Substitutions in a nanobody against an antibiotic biosynthesis monooxygenase

The target is an antibiotic biosynthesis monooxygenase from Azospirillaceae: MIAQLIRLEVAPELREQALALQQVNVEQTRLEPGCRRFDFAAAKDEPGVYYVWEVFDDQAALAAHYAGAYFQAWRTWMLAQPEGKVVRTRFPIDPLWL

The starting nanobody, numbered sequentially along its chain, is: QVQLVESGGGMVQPGGSLRLSCAASGFTFGDALMSWVRRAPGKGPEWVSTIVQKESKASYAESVEGRFTISRDNAKNTLYLQMNSLKPEDTALYYCAKFEDTRGGRGIVYWGQGTQVTVSS

A model of the two together, with the target as the first chain:
Amino acid sequence: MIAQLIRLEVAPELREQALALQQVNVEQTRLEPGCRRFDFAAAKDEPGVYYVWEVFDDQAALAAHYAGAYFQAWRTWMLAQPEGKVVRTRFPIDPLWL
Amino acid sequence: QVQLVESGGGMVQPGGSLRLSCAASGFTFGDALMSWVRRAPGKGPEWVSTIVQKESKASYAESVEGRFTISRDNAKNTLYLQMNSLKPEDTALYYCAKFEDTRGGRGIVYWGQGTQVTVSS
């Protein structure tokens, strides 16, 4: 299994756009055959901070996710924003119990 | 309603070029993030390219980078895909997709009906 925790920090003026893109990305990622979990949550008491808990079958499943139109729409949009306005930090992790 | 109508497909020999168009209506075109997605016979959808709202910044699938160019004409409400150095593996039904205008707060994606591209000797 391949798992990662994602922390997103989004500037106030971009939060509505980010959530719209992420809503469809979450829904469609959960339909991917190799996706075991894809959970999106807002950090409590931290406006504009979000966490994504992601678990895939293997590296090929993660690569298929990254090749998808919904992830790439999100990524293209995120990379087009001014530096520091959308910050994505990836934490690779080992799931102990699923 | 949102309408997306693709055109410009056809048959072309390997090494040839085509320009696809996607005529858009029913929304503020400049506010939309737009993508091209293709579906080859017997395969699932494959992302090709995405272009951001109002700007020309874009991303491409590795398989098409350097050969394909996505662009938009916001005055004409039209998305384009210029395809050069076409290969048989580019044969597919090509769709444009409109990602939801974020002002409504919904993550809905709209699809056109597609235009066929066939690259064959």
């Amino acid at each position: 299994m391949i798992a990662q925790l994602i922390r997103l920090e989004v500037a106030p003026e971009l939060r509505e756009q980010a959530l719209a893109l992420q809503q469809v990305n979450v829904e469609q990622t959960r339909l991917e055959p190799g996706c075991r979990r894809f959970d999106f949550a807002a950090a409590k008491d931290e406006p504009g901070v979000y966490y994504v808990w992601e678990v895939f079958d293997d590296q090929a499943a993660l690569a298929a996710h990254y090749a998808g139109a919904y992830f790439q729409a999100w990524r293209t949009w995120m990379l087009a924003q001014p530096e520091g306005k959308v910050v994505r930090t990836r934490f690779p992790i080992d799931p102990l119990w699923l | 309603q949102v309408q997306l109508v693709e055109s410009g497909g056809g048959m072309v020999q390997p090494g040839g070029s085509l320009r696809l168009s996607c005529a858009a209506s029913g929304f503020t075109f400049g506010d939309a993030l737009m993508s091209w997605v293709r579906r080859a016979p017997g395969k699932g959808p494959e992302w090709v390219s995405t272009i951001v709202q109002k700007e020309s910044k874009a991303s491409y699938a590795e398989s098409v980078e350097g050969r394909f160019t996505i662009s938009r004409d916001n005055a004409k409400n039209t998305l384009y895909l210029q395809m050069n150095s076409l290969k048989p593996e580019d044969t597919a039904l090509y769709y444009c997709a409109k990602f939801e205008d974020t002002r409504g707060g919904r993550g809905i994606v709209y699809w056109g009906q597609g235009t066929q591209v066939t690259v064959s000797s």

Every structure and binding outcome here is a computed prediction, and none is measured.

The first candidate makes G104D in CDR3, where the glycine grazes target E16. With G104D in place, predicted binding is far weaker than for the starting design, which remains the running best. The variant has no reliable pose, so the cause is uncertain, but the loop may need glycine's flexibility, or an acid may be unwelcome near E16.

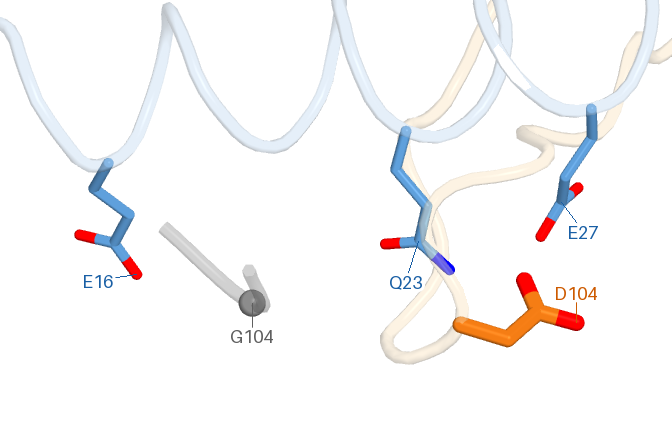
G104D is laid onto the earlier pose, with the old residue gray, the new one orange and target E16, Q23 and E27 blue. Each close-up shows one of several predicted models, with close polar atoms joined by dashes; the description keeps to bonds found in a majority of the models.

D101L replaces a CDR3 aspartate that has no stable target contact. Predicted affinity improves, and this candidate becomes the running best. The leucine rests against target Q17 and L21, probably adding nonpolar contact that the charged aspartate cannot offer.

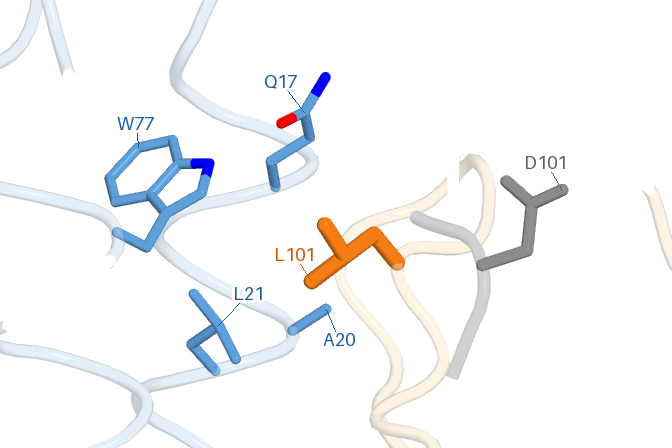
D101L is shown with target Q17, A20, L21 and W77.

T50H changes a CDR2 threonine that sits against target T76. All told, the variant is predicted to bind far more weakly and is dropped. It cannot be placed on the target with confidence; an imidazole ring may be too large for the threonine's space.

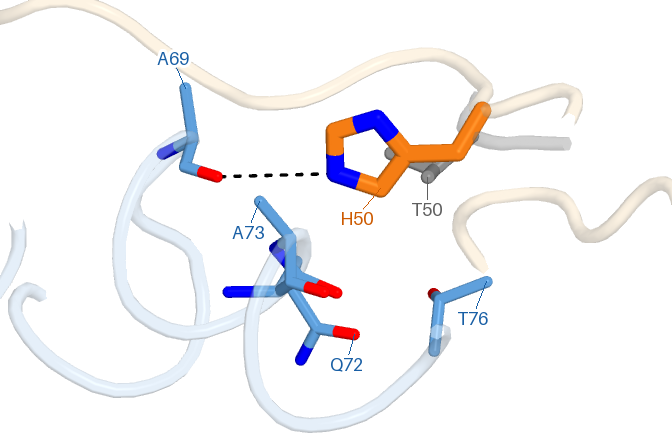
T50H is shown with target A69, Q72, A73 and T76.

E55G removes a CDR2 glutamate side chain with no lasting hold on the target. The substitution appears to boost modelled binding and joins D101L in the running best. The glycine has no lasting contact either, but binder K57 now reaches target L79. Added flexibility or the loss of a charge may let the loop settle differently.

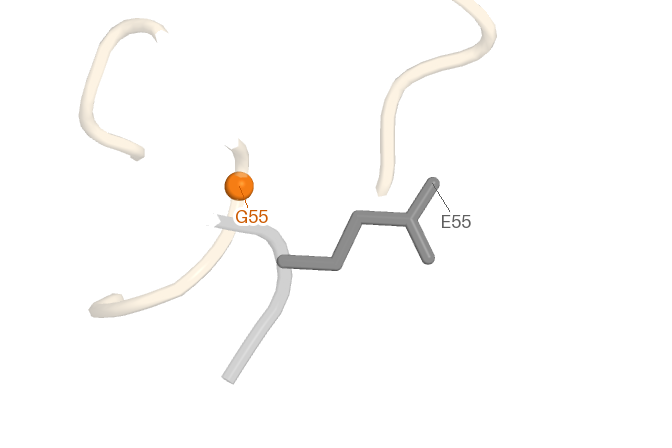
E55G is shown with no target residue close enough to draw.

T50Y returns to the binder threonine beside target T76. The variant shows much poorer predicted binding and is set aside. No dependable pose emerges, but the similar result with histidine suggests that this position lacks room for a ring.

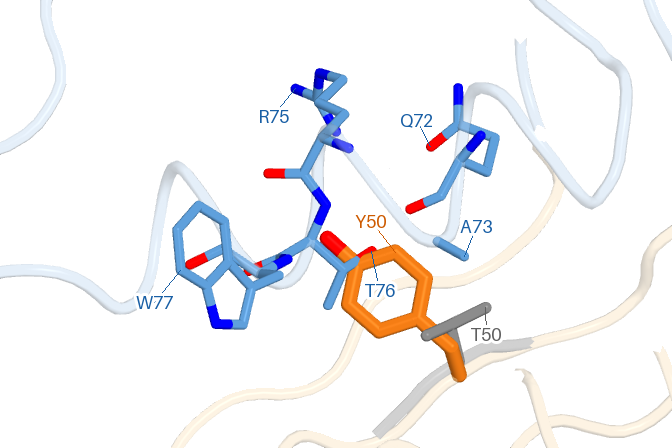
T50Y is laid onto the earlier pose beside target Q72, A73, R75, T76 and W77.

L101F exchanges the CDR3 leucine lying against target Q17 and L21 for an aromatic residue. With it in place, computed binding is weaker than for the running best, so leucine stays. The phenylalanine touches target Q17 and A20 but leaves L21, suggesting a poorer fit along this helix.

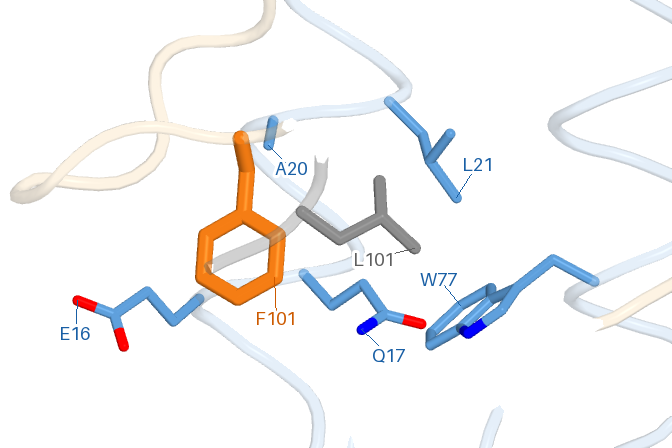
L101F is shown with target E16, Q17, A20, L21 and W77.

L33Y alters the CDR1 leucine nestled against target A73 and W77. Predicted affinity falls steeply from the running best, and leucine is kept. Without a trustworthy pose, crowding by the larger, more polar tyrosine is only a plausible explanation.

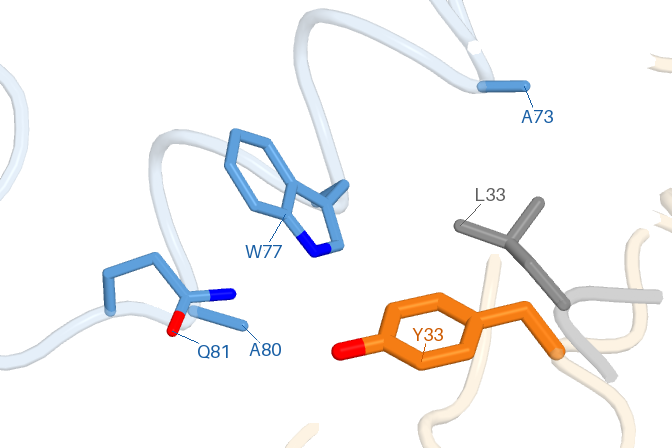
L33Y is shown with target A73, W77, A80 and Q81.

I108R puts a charge in place of a CDR3 isoleucine that makes no consistent target contact. Overall, the variant is expected to bind more strongly, and I108R is carried forward with D101L and E55G. The arginine only brushes target V24, which hardly explains the gain. A polar side chain may simply suit a position at the edge of the interface.

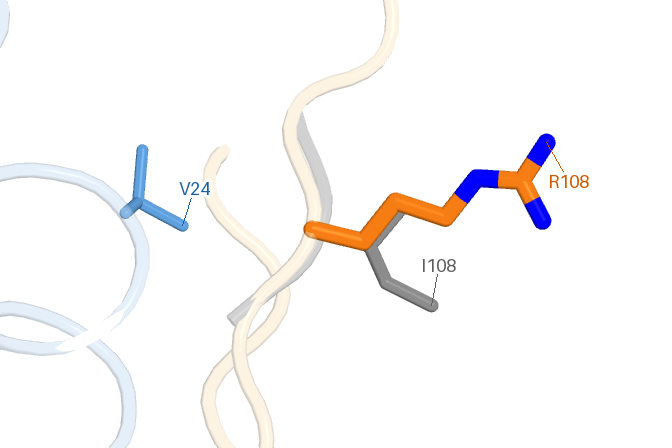
I108R is shown with target V24.

R106V replaces a CDR3 arginine that lightly touches target A20 and Q23. The substitution appears neutral in the prediction and is not retained. Valine skims the same residues, so neither arginine's charge nor its length seems important here.

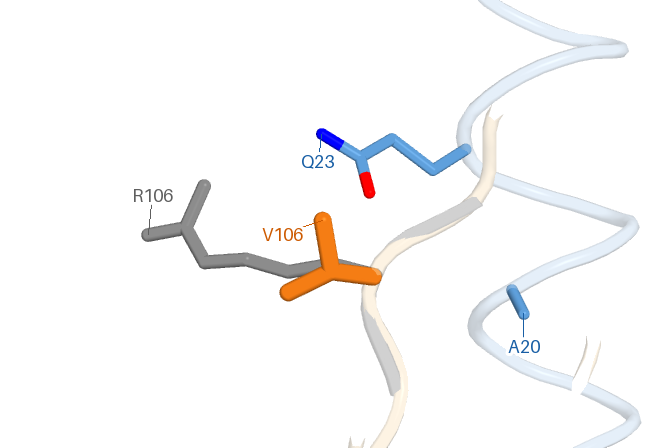
R106V is shown with target A20 and Q23.

T102S trims a CDR3 threonine that meets target E16 in the starting design but has no persistent contact in the running best. The variant shows essentially unchanged predicted binding, and threonine stays. Serine also lacks a steady contact, so the missing methyl group probably costs little.

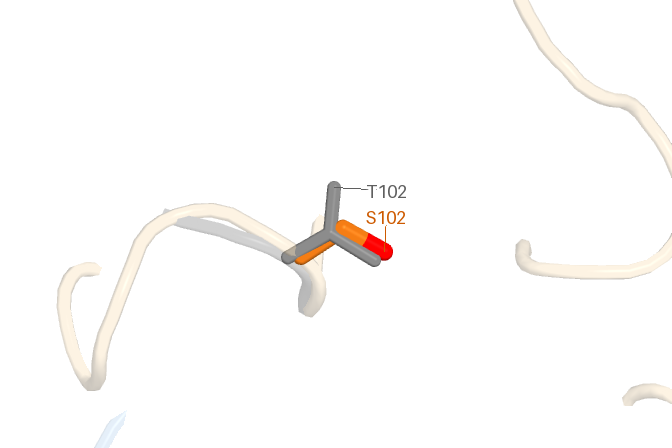
T102S is shown with no target residue near enough to draw.

K57R changes the CDR2 lysine lying along target L79 and A80. With K57R in place, modelled binding is about the same as for the running best, which keeps lysine. Arginine covers the same residues, as might be expected of another long, positively charged side chain.

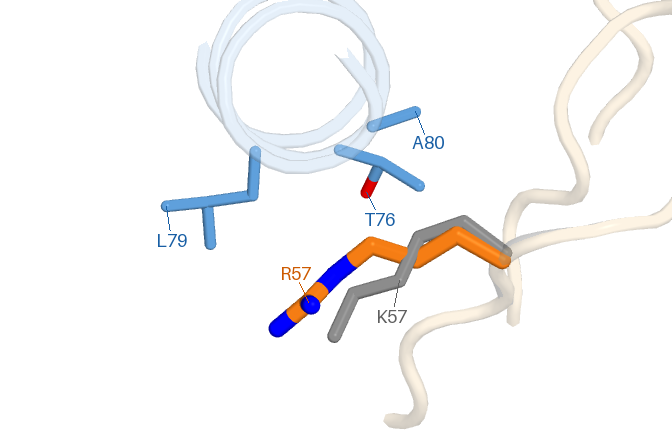
K57R is shown with target T76, L79 and A80.

L101F is tried again, now alongside binder R108, in a design where the leucine's steady contact is with target L21 alone. Predicted affinity declines, and leucine again stays. This time the ring reaches target Q17, A20 and L21, so losing L21 cannot explain both results. Leucine's shape may fit better, though the contacts do not show why.

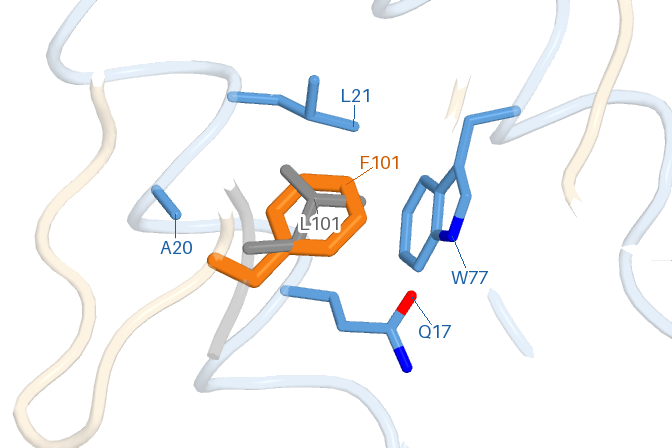
L101F is shown with target Q17, A20, L21 and W77.

F99Q replaces the CDR3 phenylalanine seated among target L21, Y70 and A73. On balance, the variant is predicted to bind more weakly and is not kept. Glutamine retains only L21. Binder R103 gains contact with target E16, but binder W47 leaves target G68, and the backbone hydrogen bonds from binder G105 and G107 to target A20 and Q23 disappear. Removing the ring probably underfills a hydrophobic patch and shifts the loop.

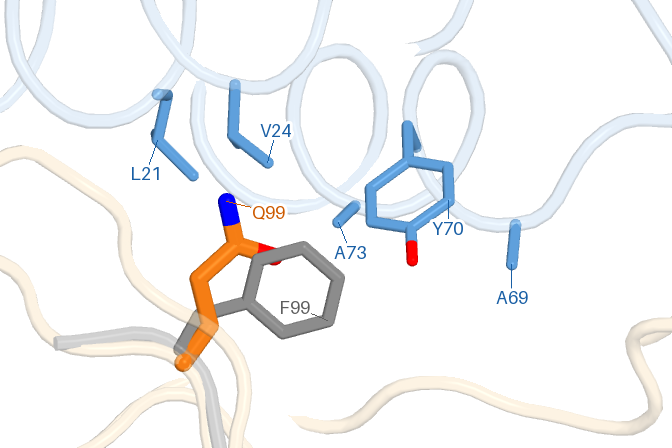
F99Q is shown with target L21, V24, A69, Y70 and A73.

K57S shortens the binder lysine that leans on target L79 and A80. The substitution appears to leave computed binding about level, and the running best stands. Serine only grazes target T76 and A80, which suggests that the lysine's contacts contribute little and casts doubt on L79 as the explanation for the E55G gain.

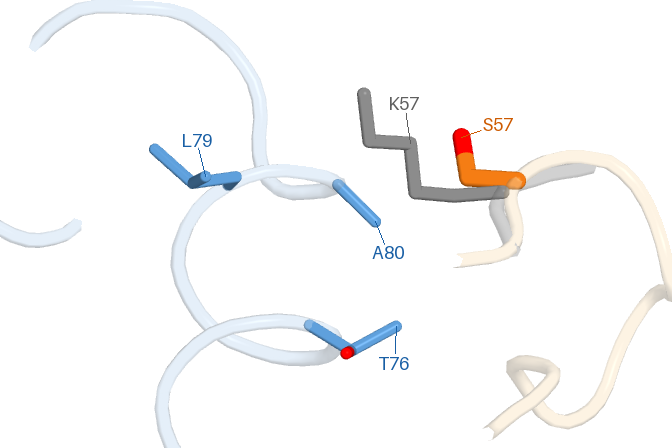
K57S is shown with target T76, L79 and A80.

G107A adds a methyl group to the CDR3 glycine whose backbone hydrogen bonds to target Q23. The variant shows similar predicted binding and is not adopted. Alanine has no stable contact, binder G105 loses its bond to target A20, and binder V109 leaves target V24. Meanwhile binder F99, R103 and R108 pick up target V24, L19 and Q23, respectively, so gains may offset losses.

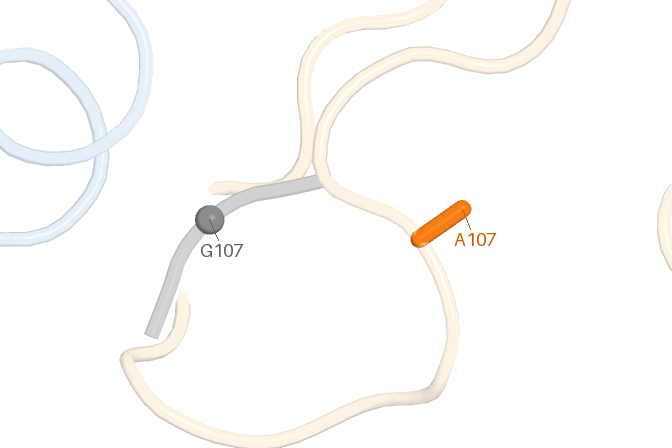
G107A is shown with the old binder laid onto the new pose and no target residue close enough to draw.

V109K introduces a charge at the CDR3 valine resting on target V24 and Y70. With V109K in place, predicted binding is far weaker than for the running best, and valine is retained. Lysine still touches Y70 and hydrogen bonds to it, but loses V24. Binder W47 also leaves target G68, and the backbone bonds of binder G105 and G107 are lost. The new hydrogen bond seems poor compensation for placing a long, charged side chain on a largely nonpolar surface.

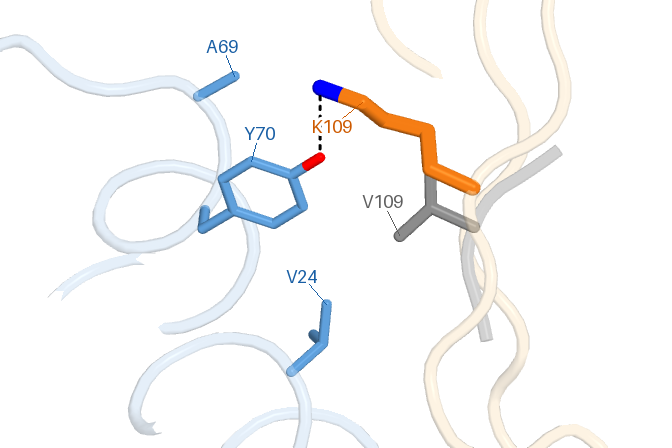
V109K is shown with target V24, A69 and Y70.

F99L puts a smaller hydrophobic residue in place of the binder ring that contacts target L21, Y70 and A73. Predicted affinity drops sharply, so phenylalanine stays. Leucine keeps L21 and Y70 but not A73, which binder T50 now touches, and binder V109 loses target V24. Since leucine fares even worse than glutamine, the ring's size and shape probably matter more than hydrophobicity alone.

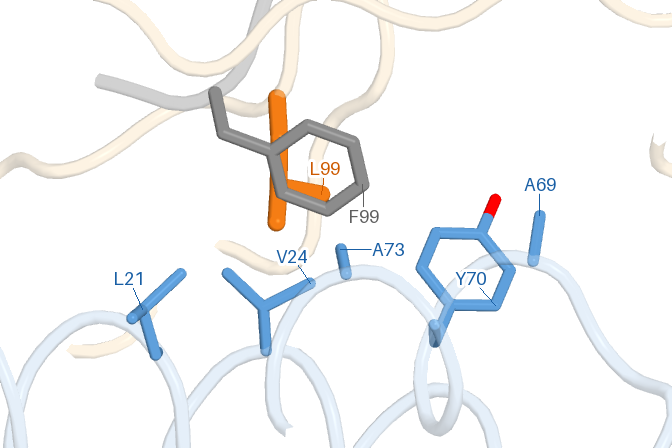
F99L is shown with target L21, V24, A69, Y70 and A73.

The best design overall combines E55G, D101L and I108R, has a confidently modelled interface, and is predicted to bind far better than the start: QVQLVESGGGMVQPGGSLRLSCAASGFTFGDALMSWVRRAPGKGPEWVSTIVQKGSKASYAESVEGRFTISRDNAKNTLYLQMNSLKPEDTALYYCAKFELTRGGRGRVYWGQGTQVTVSS

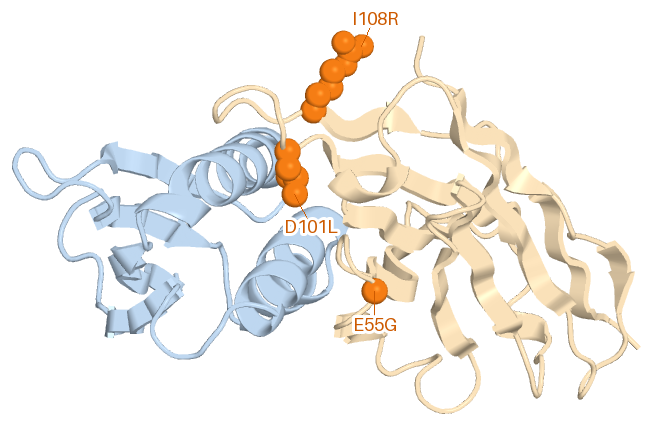
The final complex shows the target in pale blue and the binder in pale orange, with E55G, D101L and I108R as orange spheres.

The predictions favor a binder that covers this target's helices with closely fitted nonpolar side chains. In CDR3, that means phenylalanine at 99 against target L21, Y70 and A73, leucine at 101 against target L21, and valine at 109 against target V24 and Y70. They also favor leucine at binder 33 against target A73 and W77, and a small residue such as threonine at binder 50 beside target T76. Binder W47 and V52 add packing, and binder Q53 and S59 hydrogen bond to target Q17 and T76, though none of these is tested by substitution.

Around that core, the predictions prefer glycine to glutamate at binder 55 and arginine to isoleucine at 108, while 57, 102, 106 and 107 tolerate the substitutions tried. They argue against rings at binder 33, 50 and 101, giving up the ring at 99, replacing G104 with aspartate, and bringing lysine to 109.